# Antibody variants against a bacterial lysozyme inhibitor

The target is a bacterial lysozyme inhibitor: MKKAFLFAALATIPTICLATPTLASVYIQYYNKDSQKYVMKAQMDGSTKEVTFDSSRTAAATIQGSGKVAIIETPCGKVEIKDNSKIEIKDGCIKVL

The starting antibody Fv, numbered sequentially along each chain, is: VH: EVQLVQSGAEVKKPGSSVKVSCKASGYTSTYVHIHWVRQAPGQGLEWIGEINIENGEPKYNQKFKDRATLTVDKSTSTAYMELSSLRSEDTAVYYCARSDFDKSGLALDVWGQGTLVTVSS VL: DIQMTQSPSSVSASVGDRVTITCKASQSIEIFLAWYQQKPGKSPKLLIYKANLLQSGVPSRFSDSGSGTDFTLTISSLQPEDFATYFCQQSRSGPYTFGGGTKVEIK

This is the structural model for those sequences.
């Protein structure tokens, strides 16, 4: 009795949580002034993610997670990035605009 | 007010090249890219590539990478698109368009008037 | 490449009608969608960017809803000057592909 009921509930809960991270994602518009592509570590809610900033362009990036803030690790130090931030990348450093 | 003014219509033979110019007024932002988009008769819009006007670095749609060359002359505020090895399927109106990170971000908020390129034998 | 599919390919409507146009991406583009209007013989004109932000000077009868893969452009009360072809474009990942277009004809 409780095995069948518990198994149905448990099977759906983890999948639902993983399938809806976009409400908590951090959307970034960036201008990478460097000719270097960057793959940087981003900390969000105790989780380490990666975010990519393509060379020499304005583009979009997203850090999937459960929060509205991420900490990006750069060669110049850690930078706090809020959802819908606009950033500039120069010499590997992030400037929030 | 920013305007993009393109060079005039061209008639070309198969196998030749065409170079279309796009002169911009009012370059004051370091966040501007010039994009090239074409539209064949009765067809939709096709993105060719973009160029960062500050450093002249192009990015291409892979479909066009072997035939398209994007350049910019900062001294004249003019971007260029050259397309080589023309074929009849390249007959289209070619547009330049601007994205500005400080305004509409990644969207194309200013368009040139278009340049008709006709490729016929 | 991300493919953008618009529907319908054309619609005939009367002045004052509500017109809806859909745009579907082959994979999530999150919010990075734009809509353009193109009148015969003219260049495209930006209407909406980042899915729901209205470009300056665009009438409020134009709106968008959606995110992820499914987007809808709405003209709440069609005007004679809205006779045009409408294109969506994704800017999430290059190449920045367009939908096939929707021609709106006024009866």
């Amino acid at each position: 009795m409780k095995k069948a009921f518990l198994f149905a509930a448990l099977a759906t809960i983890p999948t639902i949580c993983l399938a809806t991270p976009t409400l908590a994602s951090v959307y970034i518009q960036y201008y990478n002034k460097d000719s270097q592509k960057y793959v940087m570590k981003a900390q969000m809610d105790g989780s380490t993610k990666e975010v990519t900033f393509d060379s020499s362009r304005t583009a979009a990036a997203t850090i999937q997670g459960s929060g509205k803030v991420a900490i990006i690790e750069t060669p110049c130090g850690k930078v706090e990035i809020k959802d819908n931030s606009k950033i500039e990348i120069k010499d590997g450093c992030i400037k929030v605009l | 007010e920013v305007q993009l003014v393109q060079s005039g219509a061209e008639v070309k033979k198969p196998g030749s090249s065409v170079k279309v110019s796009c002169k911009a007024s009012g370059y004051t932002s370091t966040y501007v890219h010039i994009h090239w988009v074409r539209q064949a008769p009765g067809q939709g819009l096709e993105w060719i590539g973009e160029i960062n006007i500050e450093n002249g670095e192009p990015k291409y749609n892979q479909k066009f990478k072997d035939r398209a060359t994007l350049t910019v002359d900062k001294s004249t505020s003019t971007a260029y698109m050259e397309l080589s090895s023309l074929r009849s399927e390249d007959t289209a109106v070619y547009y330049c368009a601007r994205s500005d990170f400080d305004k509409s971000g990644l969207a194309l908020d200013v368009w040139g008037q278009g340049t008709l390129v006709t490729v016929s034998s | 490449d991300i493919q953008m599919t618009q529907s319908p390919s054309s619609v005939s409507a009367s002045v004052g009608d509500r017109v809806t146009i859909t745009c579907k991406a082959s994979q999530s583009i999150e919010i990075f969608l734009a809509w353009y209007q193109q009148k015969p013989g003219k260049s495209p004109k930006l209407l909406i960017y980042k899915a729901n932000l209205l470009q300056s000077g665009v009438p409020s009868r134009f709106s968008d809803s959606g995110s992820g893969t499914d987007f809808t452009l709405t003209i709440s009360s069609l005007q004679p000057e809205d006779f045009a072809t409408y294109f969506c474009q994704q800017s999430r990942s290059g190449p920045y592909t367009f939908g096939g277009g929707t021609k709106v004809e006024i009866k």

Nothing here has been measured at the bench, and both the structures and the effects on binding are computed predictions.

## The light chain along target Tyr27, Thr62 and Arg57

Trial 1 swaps light-chain Glu30 to Gln. The glutamate lies against target Tyr27 and Thr62 and hydrogen-bonds to the threonine. The swap is predicted to be harmful, and the variant cannot be placed reliably. Since the two side chains are nearly the same shape, the carboxylate itself probably matters.

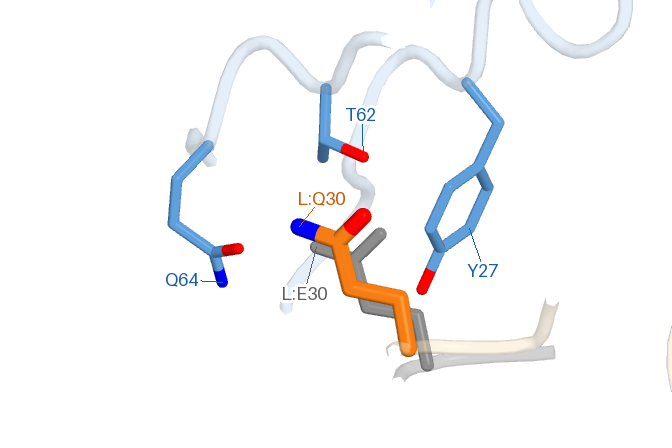
Light-chain Glu30 to Gln, with the old side chain gray, the new one orange, and target Tyr27, Thr62 and Gln64 blue. Each close-up shows one of several predicted models, with close polar atoms joined by dashes; only those that persist from model to model count as bonds in the text.

Trial 2 changes light-chain Tyr96, which hydrogen-bonds to target Arg57, to Arg. This is predicted to be helpful, and the variant becomes the current lead. The arginine only grazes target Thr58, so its own contacts explain little. The benefit may lie elsewhere: heavy-chain Lys59 now bonds to the backbone of target Ser55, heavy-chain Leu106 meets target Gln29, and light-chain Arg92 bonds to target Thr62.

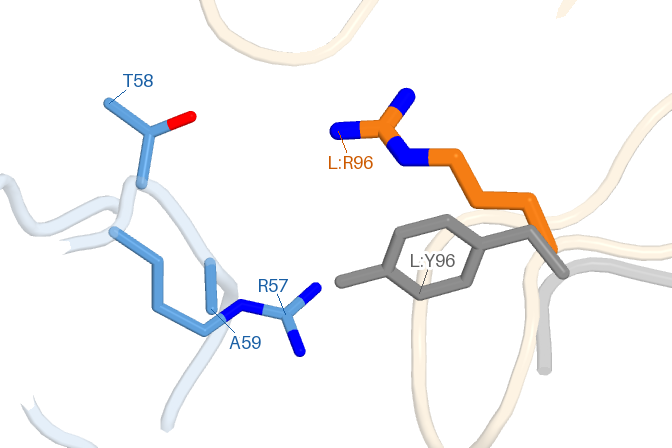
Light-chain Tyr96 to Arg beside target Arg57, Thr58 and Ala59.

Trial 3 takes light-chain Glu30, still against target Tyr27 and bonded to Thr62, to Val. The prediction is that this is very harmful, with no dependable binding geometry. Valine is shorter and its side chain cannot hydrogen-bond, which may be why it costs more than glutamine did.

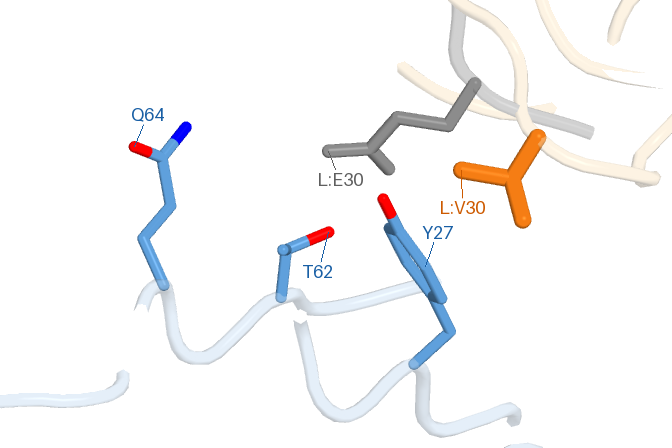
Light-chain Glu30 to Val near target Tyr27, Thr62 and Gln64.

Trial 4 combines heavy-chain Glu57 to Asp with light-chain Ile31 to Ser and Phe32 to Leu. The glutamate bonds to target Ser55 and Ser56, the isoleucine touches target Tyr27, and the phenylalanine covers target Tyr27, Gln29 and Ala60. Together the swaps are predicted to be harmful, and the pose becomes uncertain. Each side chain shrinks, so lost reach is plausible, but none can be singled out.

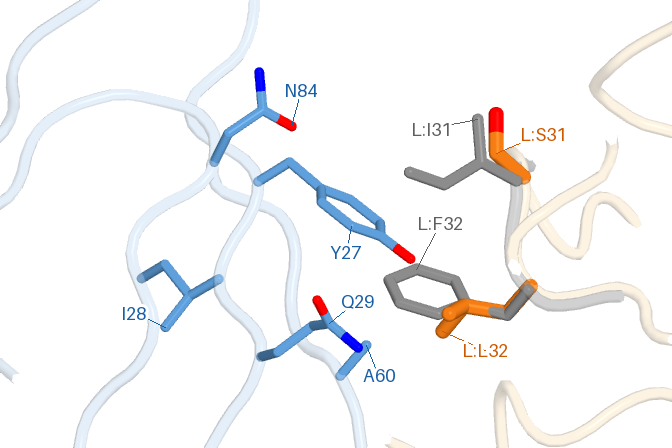
Light-chain Phe32 to Leu and Ile31 to Ser near target Tyr27, Gln29 and Ala60.

## The CDR3 loops across the target's strands

Trial 5 makes three heavy-chain swaps: Asn52 to Asp, Phe101 to Arg and Gly105 to Asp. The asparagine bonds to target Tyr31, and the glycine brushes target Gln29. The phenylalanine nestles among target Gln29, Tyr30, Tyr31, Thr58, Lys86 and Leu97. This set is predicted to be strongly harmful and yields no trustworthy pose. Burying new charges, particularly in place of an aromatic ring, is a likely cost.

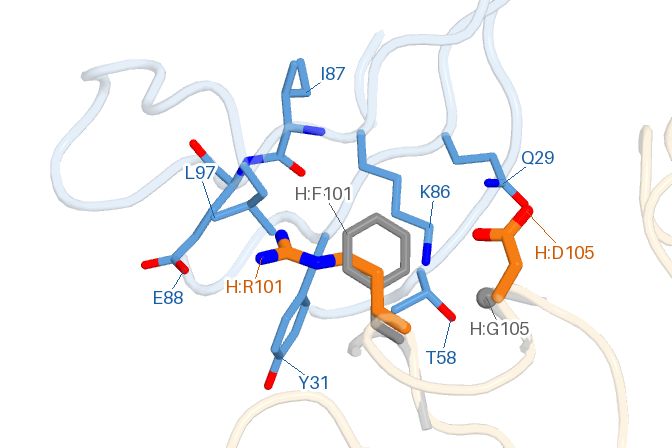
Heavy-chain Phe101 to Arg and Gly105 to Asp, laid onto the earlier pose near target Gln29, Tyr31 and Lys86.

In trial 6, light-chain Arg92, a hydrogen-bond partner of target Thr62, goes to Gln. The change is predicted to be harmful. Its new contacts cannot be read with confidence, but glutamine may lack the reach or charge that suits this site.

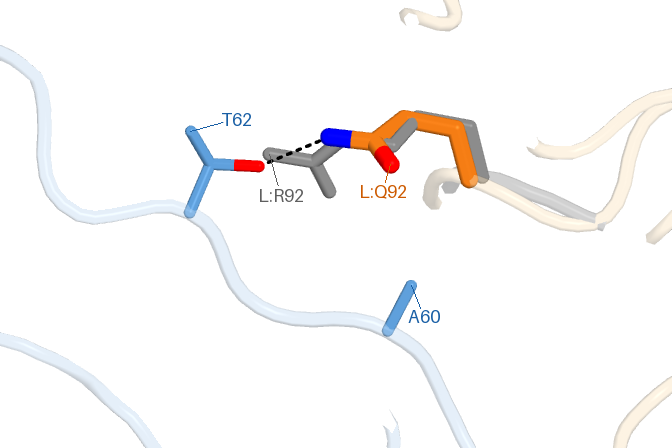
Light-chain Arg92 to Gln beside target Ala60 and Thr62.

Trial 7 swaps heavy-chain Glu57 to Asp, Ser99 to Lys and Leu106 to His. The glutamate bonds to target Ser55 and Ser56, the serine skims target Thr58, and the leucine rests on target Gln29, Thr58, Ala59 and Ala60. The combination is predicted to be very harmful, leaving the docking unresolved. A surface of small side chains may accommodate lysine and a polar ring poorly, though the aspartate could contribute too.

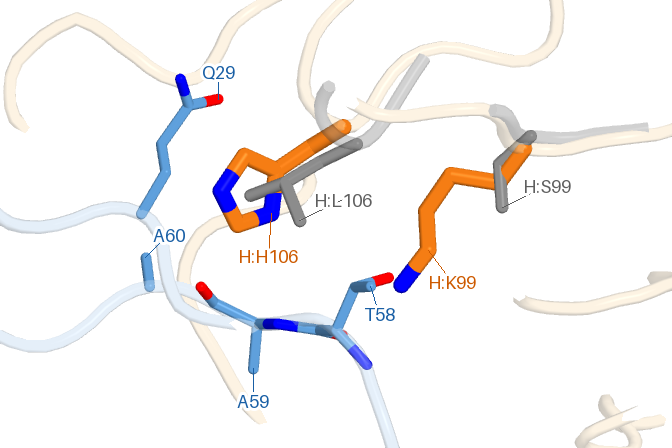
Heavy-chain Leu106 to His and Ser99 to Lys, laid onto the earlier pose by target Gln29, Thr58, Ala59 and Ala60.

Trial 8 joins heavy-chain Glu54 to Met and Phe101 to Gln with light-chain Arg92 to Leu. The glutamate bonds to target Tyr31, the ring fills the patch around target Tyr31 and Lys86, and the arginine bonds to target Thr62. A severely harmful effect is predicted, without a reliable structure. Giving up broad packing along with hydrogen bonds could explain it.

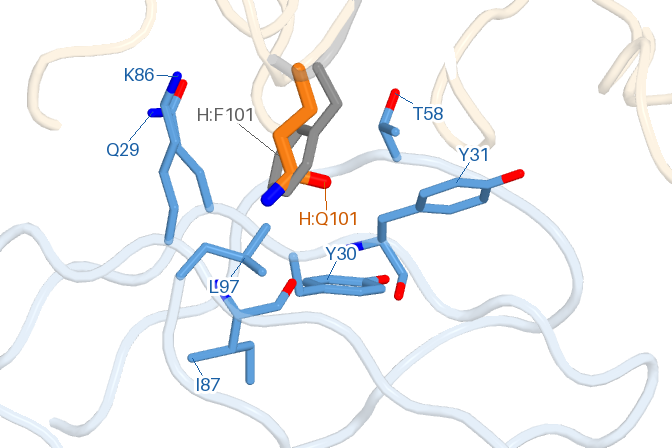
Heavy-chain Phe101 to Gln, laid onto the earlier pose among target Gln29, Tyr31, Lys86 and Leu97.

## Around target Ser55 to Thr58

Trial 9 changes light-chain Leu53 to Asn, Gly94 to Leu and Arg96 back to Tyr. The first two have no consistent contact, and the arginine just reaches target Thr58. The trio is predicted to be helpful and becomes the current lead. Target Arg57 is now flanked by light-chain Leu94 and heavy-chain Lys59, and bonded to light-chain Tyr96. Enclosing it probably helps, although this does not show that the tyrosine alone beats arginine.

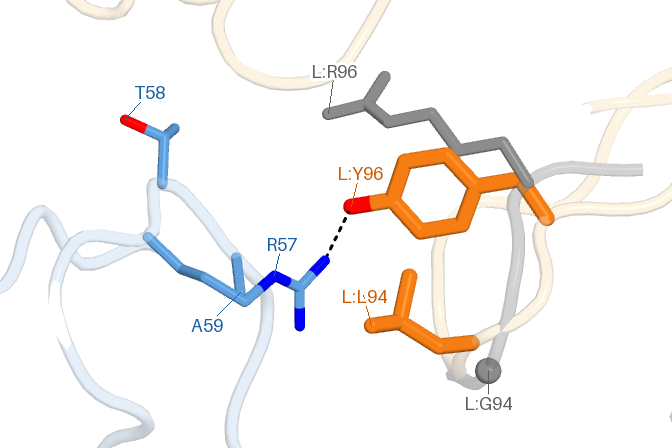
Light-chain Arg96 to Tyr and Gly94 to Leu beside target Arg57, Thr58 and Ala59.

Trial 10 swaps only heavy-chain Glu57, the partner of target Ser55 and Ser56, to Tyr. It is predicted to be harmful. The ring leans on target Ser56 but bonds to neither serine, and heavy-chain His33 and Asn55 also lose bonds to that residue. Packing seems a poor substitute for this polar network.

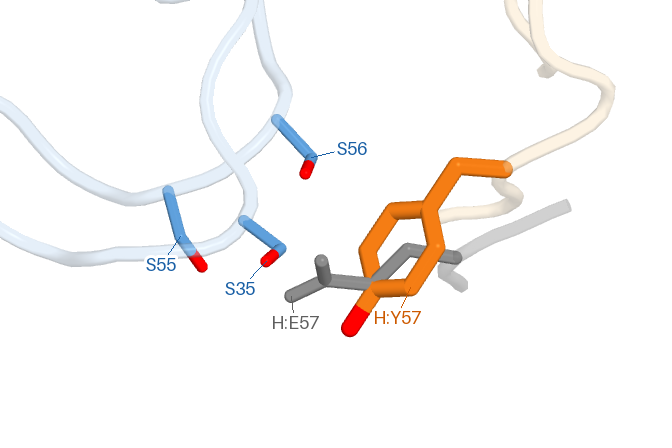
Heavy-chain Glu57 to Tyr near target Ser35, Ser55 and Ser56.

Trial 11 takes heavy-chain His33 to Leu, heavy-chain Glu57 to Leu and light-chain Glu30 to Phe. The histidine touches target Tyr31 and Arg57 and bonds to the Ser56 backbone, while the glutamates bond to the target's serine pair and Thr62, respectively. These swaps are predicted to be highly harmful. The leucines pack along target Ser56 to Thr58, and the phenylalanine meets target Tyr27, Thr62 and Gln64. All three positions lose their hydrogen bonds, the likely cost.

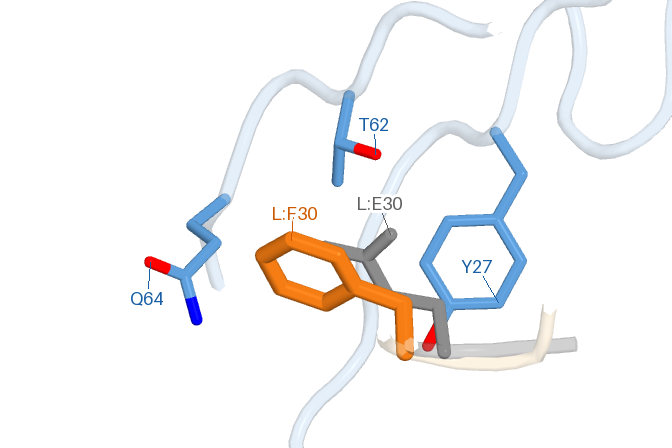
Light-chain Glu30 to Phe near target Tyr27, Thr62 and Gln64.

Trial 12 combines heavy-chain Thr30 to Lys and Glu57 to Asp with light-chain Arg92 to Tyr. The threonine lightly contacts target Tyr31 and Lys33, the glutamate holds the target's serines, and the arginine bonds to target Thr62. The result is predicted to be very harmful, and no clear pose emerges. Every variant with this aspartate has fared poorly, but always alongside other swaps, so it remains only a suspect.

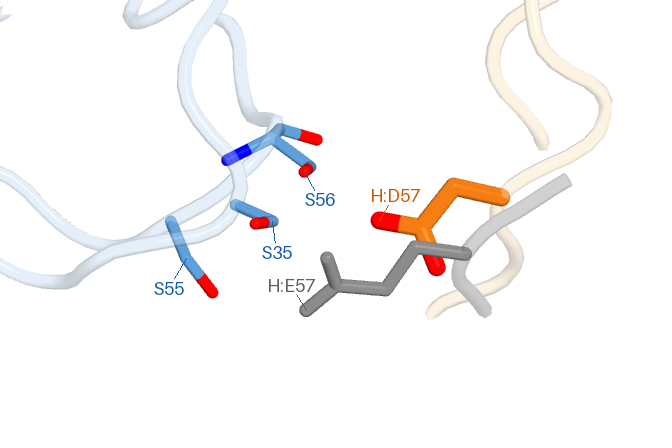
Heavy-chain Glu57 to Asp near target Ser35, Ser55 and Ser56.

## The CDR1 loops and their neighbours

Trial 13 swaps heavy-chain His33 to Phe, with light-chain Phe32 to Leu and Arg92 to Lys. The old residues contact target Tyr31, Ser56 and Arg57, target Tyr27 and Ala60, and target Thr62, respectively. The set is predicted to be harmful. The new ring meets target Tyr31 and Thr58, the leucine keeps its predecessor's partners, and the lysine makes only glancing contact. Lost bonds to target Ser56 and Thr62 may be responsible, as may the broken salt bridge between heavy-chain Glu50 and target Arg57.

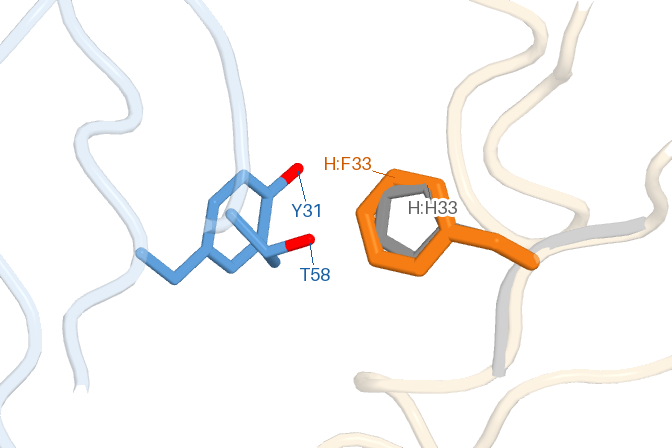
Heavy-chain His33 to Phe by target Tyr31 and Thr58, with the old binder laid onto the new pose.

Trial 14 brings together heavy-chain Thr30 to Lys, heavy-chain His33 to Val and light-chain Phe32 to Leu. Beforehand, the threonine skirts target Tyr31 and Lys33, the histidine contacts target Tyr31, Ser56 and Arg57, and the phenylalanine covers target Tyr27 and Ala60. This is predicted to be very helpful, and all three swaps enter the current lead.

The lysine forms a salt bridge with target Glu88, despite the nearby positive charge of target Lys33. The valine sits on target Thr58, and the leucine on target Tyr27 and Thr62. Heavy-chain Tyr31 gains packing against target Glu88 and Leu97, while heavy-chain Asn52 trades its bonds to target Tyr31 and Ser56 for one to Thr58. The smaller side chains may let the antibody settle differently, but no swap can take the credit alone.

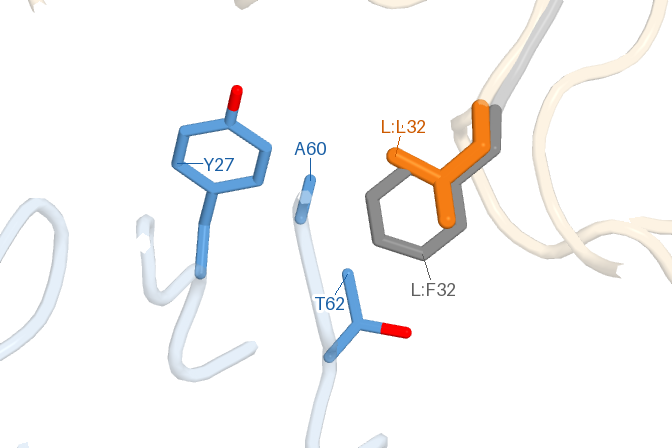
Light-chain Phe32 to Leu by target Tyr27, Ala60 and Thr62, with the old binder laid onto the new pose.

Trial 15 changes heavy-chain Asn52 to Phe and Gly105 to Ala, plus light-chain Leu32 to Lys. The asparagine bonds to target Thr58, the glycine backbone bonds to target Tyr27, and the leucine touches target Tyr27 and Thr62. The predicted effect is strongly harmful. The phenylalanine finds target Tyr31 and the lysine bonds to the target's Ala60 backbone, but the alanine scarcely makes contact. These gains apparently cannot repay the lost bonds and leucine packing.

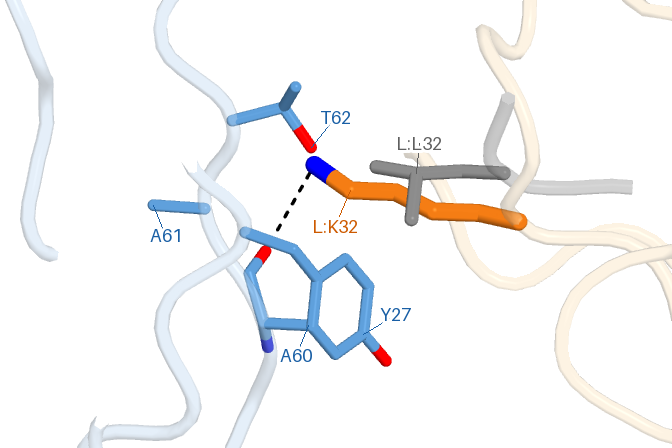
Light-chain Leu32 to Lys near target Tyr27, Ala60, Ala61 and Thr62.

## Heavy-chain CDR3 and the surroundings of target Arg57

Trial 16 swaps heavy-chain Ser104, which has no lasting target contact, to Gly. It is predicted to be harmless but no improvement, so the current lead keeps serine. Glycine likewise makes no steady contact. Heavy-chain Phe101 loses its packing against target Tyr31 and Leu97, at no evident cost.

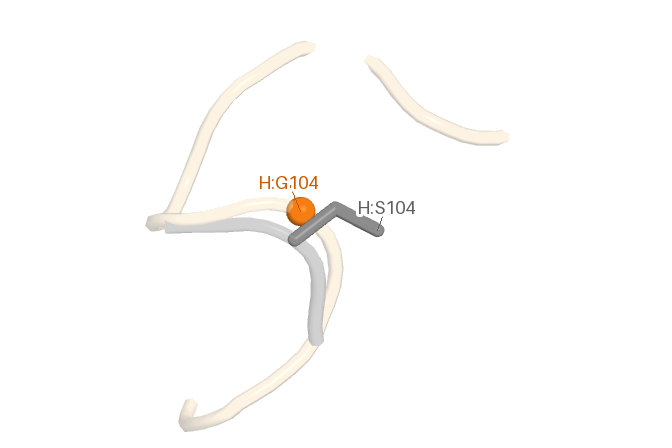
Heavy-chain Ser104 to Gly, with no target residue close enough to draw.

Trial 17 takes heavy-chain Val33 to Leu and Lys59 to Asp, with light-chain Leu94 to Arg. The valine touches target Thr58, the lysine bonds to target Ser55, and both lysine and leucine flank target Arg57. The combination is predicted to be very harmful. The new leucine keeps the threonine contact and the aspartate pairs with target Arg57, but heavy-chain Glu50 loses its salt bridge. The new arginine bonds to the target's Thr58 backbone yet lies close to target Arg57, so repulsion may contribute.

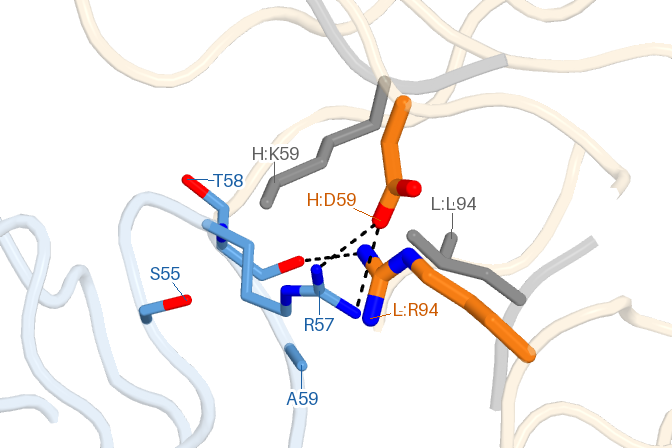
Light-chain Leu94 to Arg and heavy-chain Lys59 to Asp near target Ser55, Arg57 and Thr58.

Trial 18 swaps heavy-chain Val33 to Ser, Asp102 to Gln and Gly105 to Gln. The valine rests on target Thr58 and the aspartate forms a salt bridge with target Lys86, while the aspartate and glycine backbones bond to target Gln29 and Tyr27, respectively. A severely harmful effect is predicted. Heavy-chain Ser33 and Gln102 keep only faint contacts, and Gln105 lies against target Gln29. Losing the salt bridge and those backbone bonds plausibly unsettles the loop.

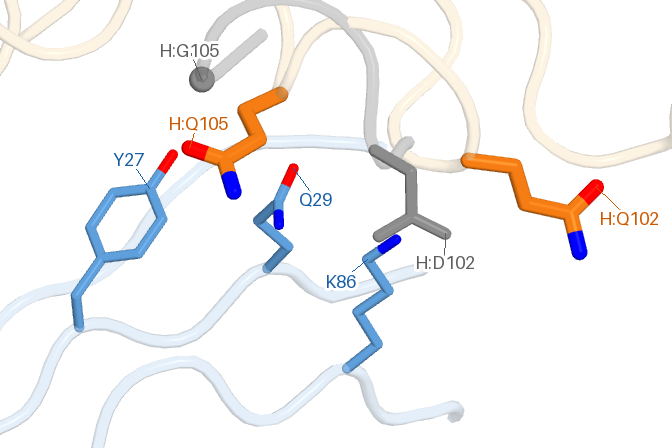
Heavy-chain Gly105 to Gln and Asp102 to Gln near target Tyr27, Gln29 and Lys86.

## The whole interface

The best design comes from trial 14. It differs from the start by heavy-chain Thr30 to Lys and His33 to Val, and light-chain Phe32 to Leu, Leu53 to Asn and Gly94 to Leu. Together these are predicted to be very helpful, and the interface is modelled with confidence.

Its sequence is: VH: EVQLVQSGAEVKKPGSSVKVSCKASGYTSKYVVIHWVRQAPGQGLEWIGEINIENGEPKYNQKFKDRATLTVDKSTSTAYMELSSLRSEDTAVYYCARSDFDKSGLALDVWGQGTLVTVSS VL: DIQMTQSPSSVSASVGDRVTITCKASQSIEILLAWYQQKPGKSPKLLIYKANNLQSGVPSRFSDSGSGTDFTLTISSLQPEDFATYFCQQSRSLPYTFGGGTKVEIK

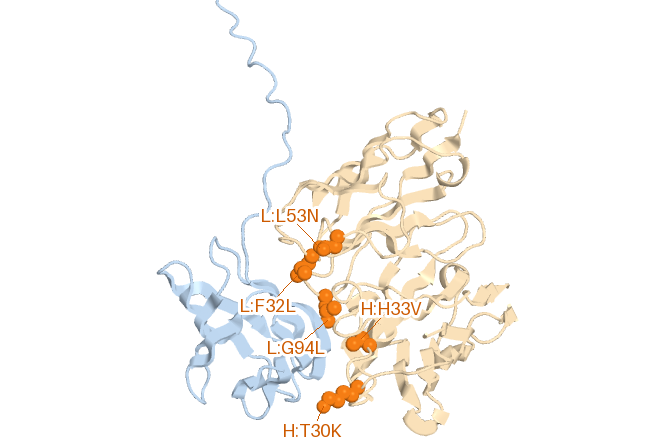
The final complex, with the target pale blue, the binder pale orange, and side chains that differ from the start as orange spheres.

The predictions favor nonpolar packing across the target's strands. Heavy-chain Phe101 supplies a broadly engaged aromatic ring, supported by heavy-chain Tyr31 and Leu106, while light-chain Ile31 and Leu32 cover target Tyr27. A compact valine at heavy-chain 33 appears to suit target Thr58, although it was tested only in combination.

Around that core, they favor matched polar partners: heavy-chain Lys30 for target Glu88, heavy-chain Asp102 for target Lys86, light-chain Glu30 for target Thr62, and heavy-chain Glu57 beside target Ser56. Target Arg57 is best served here by heavy-chain Glu50 and Lys59 with light-chain Leu94 and Tyr96. Glycine at heavy-chain 105 and arginine at light-chain 92 also seem worth keeping, though the final contacts do not explain the latter.

The predictions disfavor combinations that put polar or charged groups in place of the core's nonpolar residues, exchange several hydrogen bonds for hydrophobic bulk, or crowd target Arg57 with an arginine at light-chain 94.